Researcher: The surface this nanobody covers is mainly a helix and a neighbouring strand of a YCII-related domain-containing protein from Propionibacteriaceae. Both chains are numbered sequentially, not by an antibody scheme.

The target sequence is MGTEARGGTGHQGGAVQGERGTVRDAHAGQPSGPILGAMPTYAVHYLYSDDTDKRMQVRPDHRDYLAKQDGLLAGGAYPPSEEPPAGLLIFRGESREAVAAILAEDPYQTNGLVKEVRIVEWRPVLGSAIDHLN

The starting nanobody is QVQLVESGGGLVQAGGSLRLSCAASGYTDSFRVMGWFRQAPGKEREGVAAMLILEDITLYADSVKGRFTISRDKGKNTVYLQMDSLKPEDTATYYCAAITITSSGTISIHWGQGTQVTVSS

Computed backbone of the complex, before any changes:
């Protein structure tokens, strides 16, 4: 399976504003220039374990953890269906590996509640949410 | 089959130093992140330090910056955690972790069994 090409100009001054980079990372913090310092965006697909009761017990810790992450743009669970329970996060990060390292600390992962995590670079280019429209 | 084996834990006085080692064996050329987590009794497991293998970038928890240093022996698939200026709050079981990422983006986390570090006051 090939990955999405990284071409294009989707990189903008990143959401790396707040305490950006200088506190958690050794890499250079970044300015808000038009194209310099833009960070890639990733779609993160969680496939959850069948242990729904434990997942609900851990959910507050999971939500608290994610709320602290400057890179989290959006997150949600898929509604119940015939498919196994799953969720989607939209994350900014320096690389897929950096996002993976952050998500390894997720209480859902450290409590064994995630069967699979898939992280794919995603270039948002269309839609009303492009300007952080909520 | 991937195995991660930690060593180097023990009892040390506050202000002292320890060096943890994690030796990886099995099919290891797909590792993309290696690092250390810790878990104190009654607390959640937390990340301590990580190395992004391809980028050769290190990451640290704020609580250990300036005191802990992660490094890697590229020839032996071994990662180290040098822990200096140890404090009683560093007392925990320390786990080595390795993350593989497939070309399709699926991640897997491999854990060691842990090594105890106890820092006495």
């Amino acid at each position: 399976m090939g990955t999405e090409a990284r071409g294009g100009t989707g990189h903008q001054g990143g959401a790396v504003q707040g305490e950006r980079g200088t506190v958690r990372d050794a890499h250079a913090g970044q300015p808000s220039g038009p194209i310099l310092g833009a960070m890639p965006t990733y779609a993160v697909h969680y496939l959850y374990s069948d242990d729904t009761d434990k997942r609900m017990q851990v959910r507050p810790d999971h939500r608290d953890y994610l709320a602290k992450q400057d890179g989290l743009l959006a997150g949600g669970a898929y509604p119940p269906s015939e498919e196994p329970p799953a969720g989607l996060l939209i994350f900014r990060g320096e690389s897929r590996e950096a996002v993976a390292a952050i998500l390894a600390e997720d209480p859902y992962q450290t409590n064994g509640l995630v069967k699979e995590v898939r992280i794919v670079e995603w270039r948002p280019v269309l839609g009303s949410a492009i300007d952080h429209l909520n | 089959q991937v195995q991660l084996v930690e060593s180097g834990g023990g009892l040390v006085q506050a202000g002292g130093s320890l060096r943890l080692s994690c030796a990886a064996s099995g099919y290891t050329d797909s590792f993309r992140v290696m690092g250390w987590f810790r878990q104190a009794p009654g607390k959640e497991r937390e990340g301590v330090a990580a190395m992004l293998i391809l980028e050769d970038i290190t990451l640290y928890a704020d609580s250990v910056k300036g005191r802990f240093t992660i490094s890697r022996d590229k020839g032996k698939n071994t990662v180290y955690l040098q822990m200096d200026s140890l404090k009683p709050e560093d007392t925990a079981t320390y786990y080595c972790a390795a993350i593989t990422i497939t070309s399709s983006g699926t991640i897997s986390i491999h854990w060691g069994q842990g090594t105890q570090v106890t820092v006495s006051s």

Modeller: The helix presents target E97 and E105, with A98, A100, A101 and A104 between them, and the strand runs from E116 to V120. The binder's CDR1 and CDR2 meet the helix near E97, its framework reaches A104 and E105, and CDR3 pairs with the strand. All structures here are computed, and each outcome reflects how a structure prediction model scores the interface, with nothing measured.

Researcher: How does L52Y+I109Y, in CDR2 and CDR3, compare with the start?

Modeller: It is far inferior by the score. Binder L52 originally rests on target E97 and A98, and binder I109 on A104. The variant cannot be placed reliably. Two large rings may crowd the helix, but their effects cannot be separated.

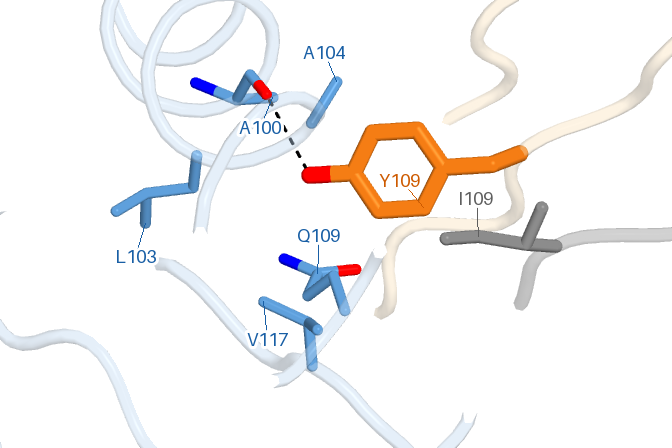
I109Y near target A100, A104 and Q109, with the old side chain gray, the new one orange and target residues blue. The close-ups each come from a single predicted structure, whose polar contacts are dashed; the discussion ignores those that don't recur across predictions.

Researcher: What about V33R+I101L, in CDR1 and CDR3?

Modeller: The score puts it far below the start. Binder V33 and I101 both lie against target E97, and I101 also meets R96. Arginine might seem a good partner for glutamate, yet no dependable pose emerges. The fit of one or both branched side chains may matter more than added charge.

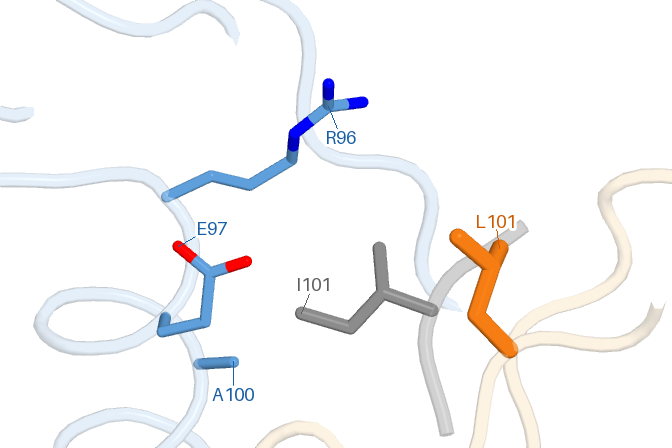
I101L near target R96, E97 and A100, with the variant laid onto the earlier pose.

Researcher: And G105D in CDR3?

Modeller: That alone is far inferior. The backbone of binder G105 hydrogen-bonds to that of target I119, and with aspartate the docking becomes uncertain. Glycine needs little room and allows unusual backbone angles, either of which could matter here.

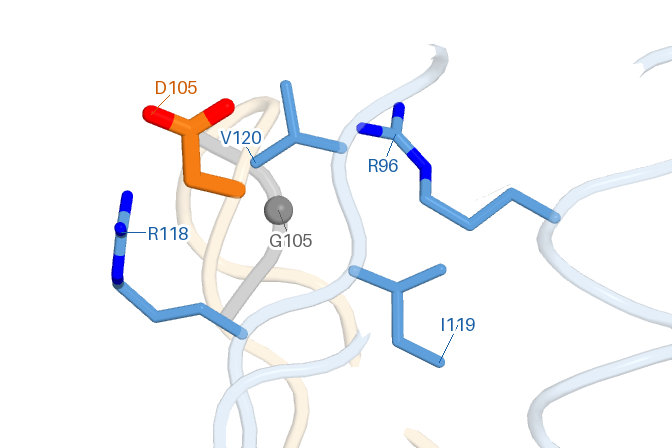
G105D beside target R96, R118, I119 and V120.

Researcher: What does T58L do in CDR2?

Modeller: It scores about level with the start and is not kept. Binder T58 grazes target A26, while leucine grazes G18. The pose moves and binder R45 leaves target T110, but position 58 stays peripheral.

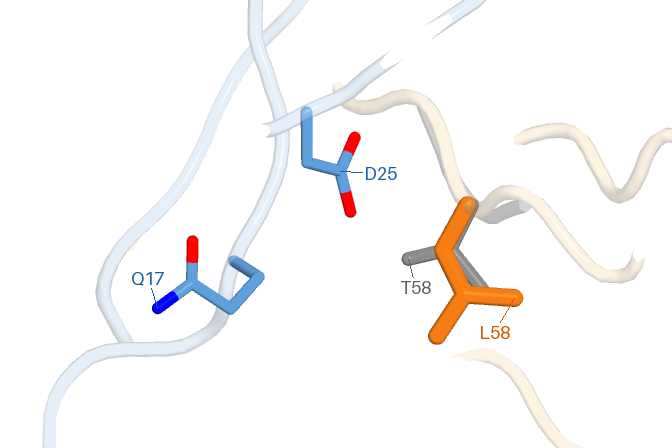
T58L near target Q17 and D25, with the old binder laid onto the new pose.

Researcher: How does T106R fare in CDR3?

Modeller: The score is essentially unchanged, so threonine stays. Arginine keeps the packing on target E116 and adds a salt bridge to it, while the binder shifts and its R45 loses target T110. Exposed charges give up favorable contacts with water to pair, which may explain the lack of gain.

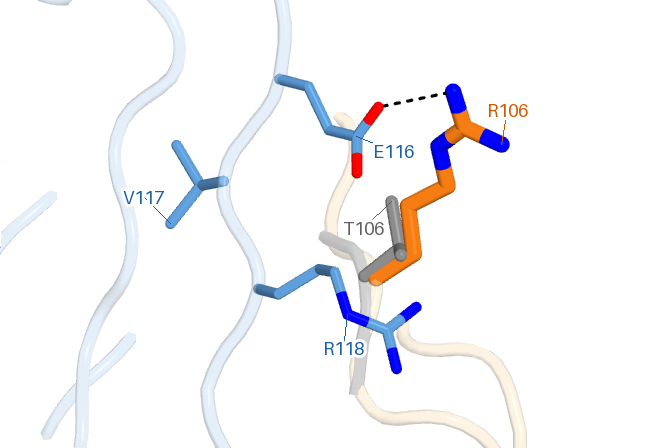
T106R beside target E116, V117 and R118.

Researcher: And S103K in the same loop?

Modeller: It ties, roughly, and is set aside. Serine and lysine alike only brush target R96, so there seems little to gain or lose. Again the pose shifts and binder R45 parts from target T110.

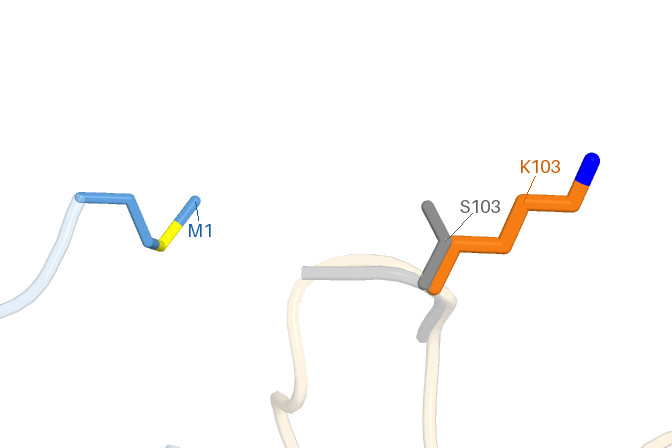
S103K with target M1.

Researcher: What happens with R32M in CDR1?

Modeller: This variant is far inferior by the score. Binder R32 packs against target E97, and methionine leaves the complex without a trustworthy pose. It keeps much of the length but loses the polar end, suggesting that this acidic spot prefers a polar neighbour.

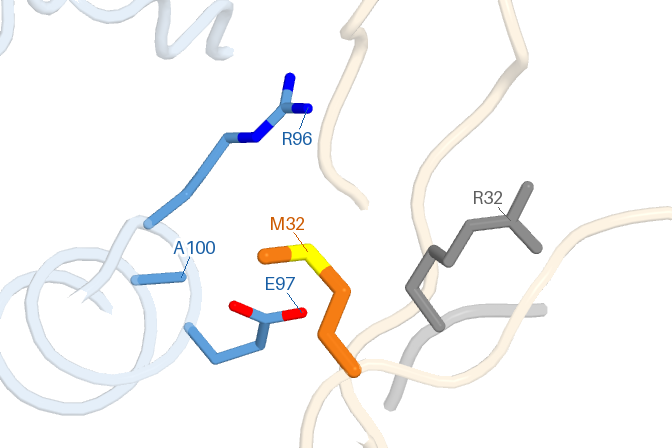
R32M near target R96, E97 and A100.

Researcher: What about I99W+I107L, both in CDR3?

Modeller: They score far below the start. Binder I99 covers target A100, while I107 touches A100, V117 and I119 and shares a backbone hydrogen bond with V117. No convincing arrangement is found for the variant. Tryptophan may be too bulky, or leucine the wrong shape between helix and strand.

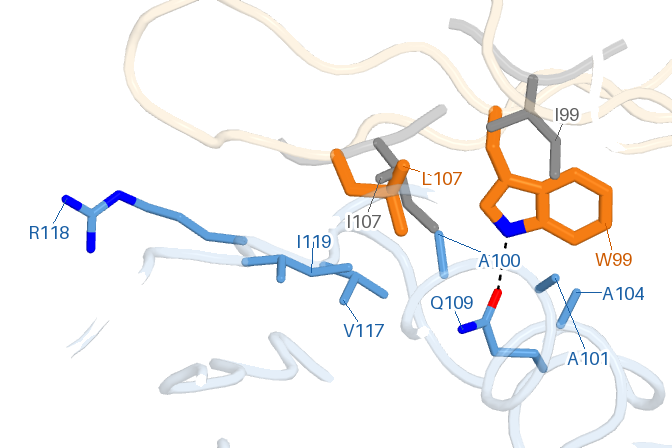
I99W+I107L near target A100, A104, V117 and I119.

Researcher: How does S103H compare?

Modeller: It is neither superior nor inferior, and serine remains. The pose shifts, but histidine makes only the same glancing contact with target R96. Together with the lysine result, that suggests a tolerant position.

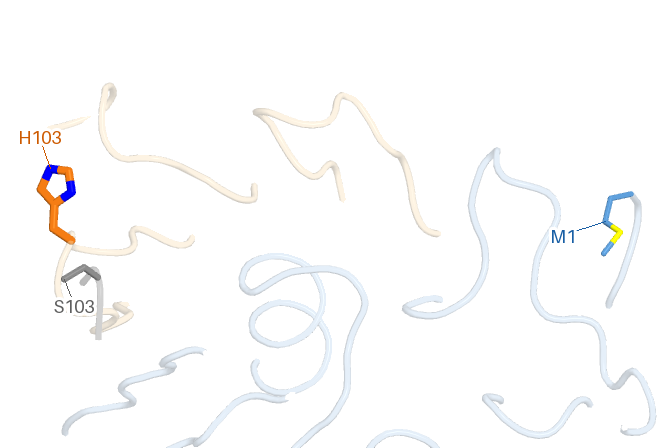
S103H with target M1.

Researcher: And I109A in CDR3?

Modeller: By the score, it is far inferior. Alanine removes most of the side chain that covers target A104, and the binder no longer settles into a reliable position. With so small a residue on the target's side, the binder probably has to supply the hydrophobic bulk.

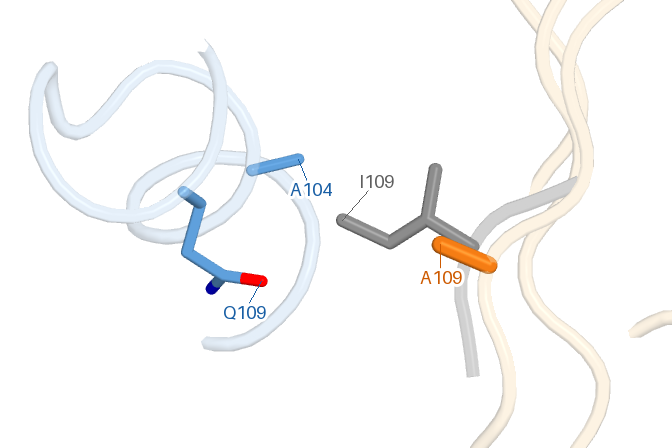
I109A near target A104 and Q109, with the variant laid onto the earlier pose.

Researcher: What does L59M do in CDR2?

Modeller: It is superior by the score and becomes the best design so far. Leucine packs on target D25, whereas the more flexible methionine lightly touches R24 and A101 in a shifted pose. Binder R45 also loses target T110. These contacts do not explain the gain.

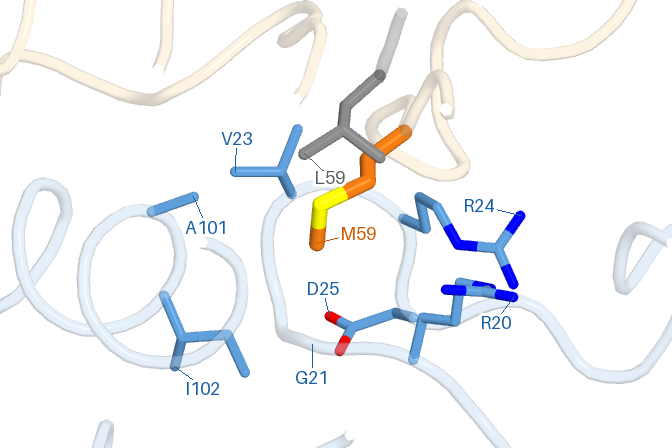
L59M near target R24, D25, A101 and I102.

Researcher: With M59 in place, what about I57K+T106Y?

Modeller: The pair scores as superior, and both are carried forward. In CDR2, binder I57 lies against target R20, but lysine forms a salt bridge with E94. Tyrosine at 106 extends the packing from target E116 to R118, as a flat ring can across long side chains. Either could help, and the pose also moves.

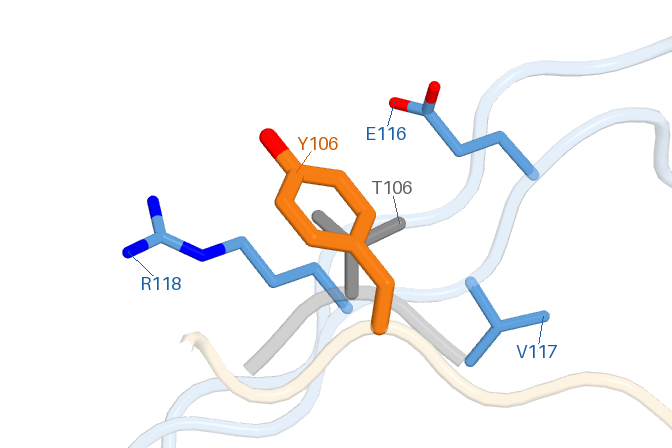
T106Y beside target E116, V117 and R118.

Researcher: How does I109E fare on that design?

Modeller: It is far inferior to the best design so far. A carboxylate replaces the hydrocarbon covering target A104, and the placement becomes unreliable. Burying a charge against a methyl group is costly. The alanine and tyrosine variants also fit a need for a medium-sized hydrophobic residue here.

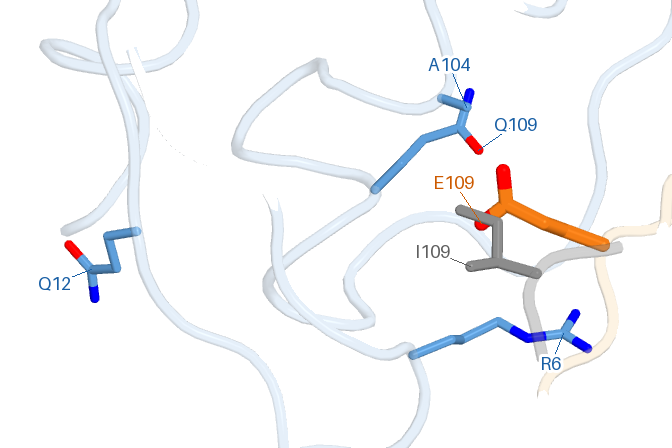
I109E near target A104 and Q109.

Researcher: And R32N+I107V?

Modeller: This one is superior by the score, and both substitutions join the best design so far. Asparagine keeps the packing on target E97 and adds a hydrogen bond, which methionine's side chain could not donate. Valine gives up target A100 but retains V117, I119 and the backbone bond, and like isoleucine it has the beta-branching that suits strands. The pose shifts, and binder M59 loses a contact it had by then with target V23. Neither substitution can take the credit alone.

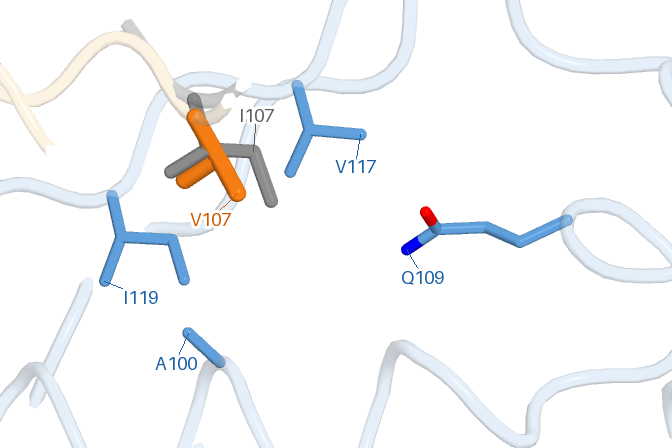
I107V near target A100, V117 and I119.

Researcher: What comes of V33F+T58M?

Modeller: It is far inferior to the best design so far. Phenylalanine lies on target A101 instead of E97, and position 58 loses its faint contact with A28 and G29. Binder V107 gains target A100, but framework F37 loses A104. Since leucine at 58 made little difference, I suspect the ring at 33 disturbs the fit, though this pair cannot prove it.

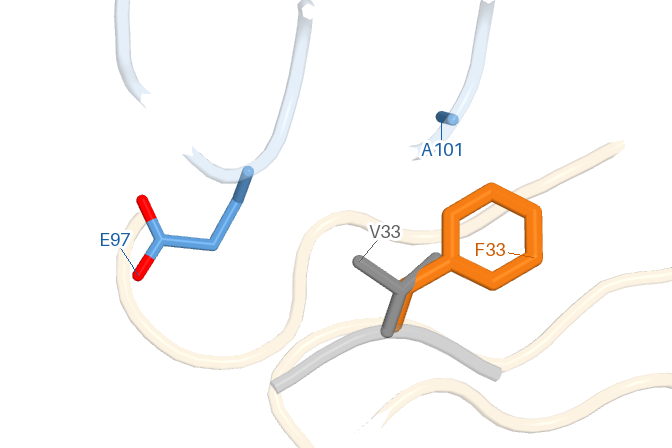
V33F near target E97 and A101.

Researcher: What about I99L+G105A?

Modeller: The score marks it as inferior. Leucine still covers target A100, and alanine keeps the backbone bond to I119. Binder V107 picks up target A100 while Y106 loses E116. That hints at a small rearrangement of CDR3, which either substitution could cause.

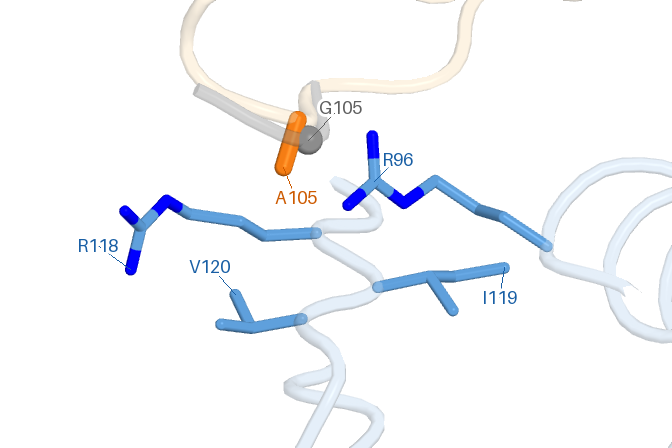
G105A beside target R96, R118, I119 and V120.

Researcher: How does L52I+G105D do?

Modeller: It ranks as far inferior. Isoleucine retains target E97 and A98. Aspartate keeps the backbone bond to I119, packs on V120 and forms salt bridges with R96 and R118. Binder I109 gains target Q109, while binder E55 loses its hydrogen bond to S95. The added contacts do not account for the drop, but G105D also scores poorly alone, making it the likelier cause.

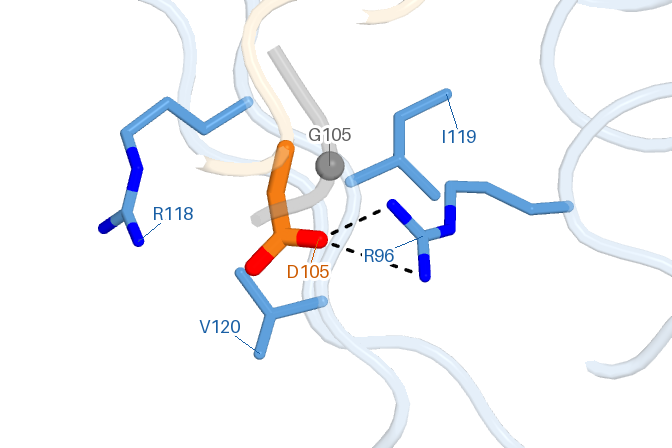
G105D next to target R96, R118, I119 and V120.

Researcher: And V33R+I99F?

Modeller: By the score it falls far short of the best design so far. Binder V33 on target E97 and I99 on A100 both give way to larger residues, and no credible pose results. Crowding against the helix is plausible, though neither substitution is isolated.

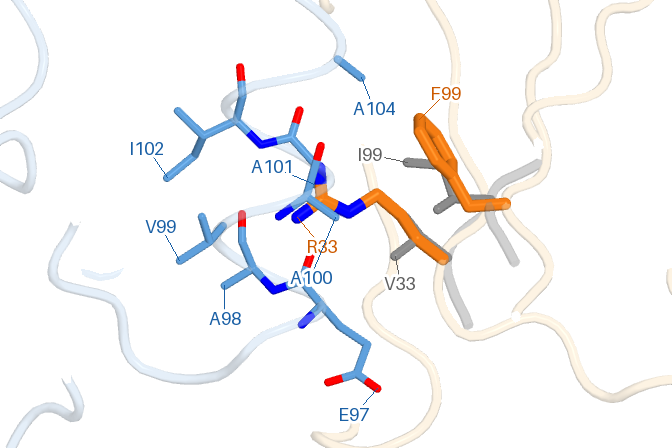
V33R+I99F near target E97, A100 and A101, with the variant laid onto the earlier pose.

Researcher: Which design comes out best overall?

Modeller: The one carrying R32N+I57K+L59M+T106Y+I107V. It is far superior to the start by the score, with a confidently predicted interface in which binder M59 packs on target I102 and R45 again meets T110.

Its sequence is QVQLVESGGGLVQAGGSLRLSCAASGYTDSFNVMGWFRQAPGKEREGVAAMLILEDKTMYADSVKGRFTISRDKGKNTVYLQMDSLKPEDTATYYCAAITITSSGYVSIHWGQGTQVTVSS

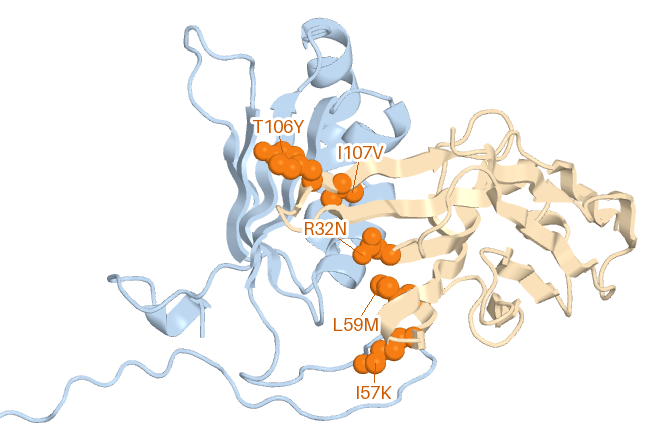
The whole final complex, with the target pale blue, the binder pale orange and side chains that differ from the start as orange spheres.

Researcher: So what does this target want from a binder?

Modeller: The predictions favor moderately sized hydrophobic side chains along the helix: binder V33, L52 and I101 around target E97, I99 on A100, and I109 with F37 on A104. Position 109 has the clearest evidence, since the others change only in pairs or not at all. Near the acidic residues they favor a polar hydrogen-bond donor at binder 32 for target E97, and the best design has lysine at 57 for E94 and flexible methionine at 59.

Along the strand, they favor backbone pairing with target V117 and I119, using glycine at binder 105, a beta-branched residue at 107 and perhaps an aromatic ring at 106. Positions 58 and 103 appear to offer little. The changes to avoid are shrinking or charging 109, making 32 nonpolar, putting aspartate at 105 and, less certainly, enlarging 33 or 99. An extra salt bridge is not enough by itself to improve predicted binding.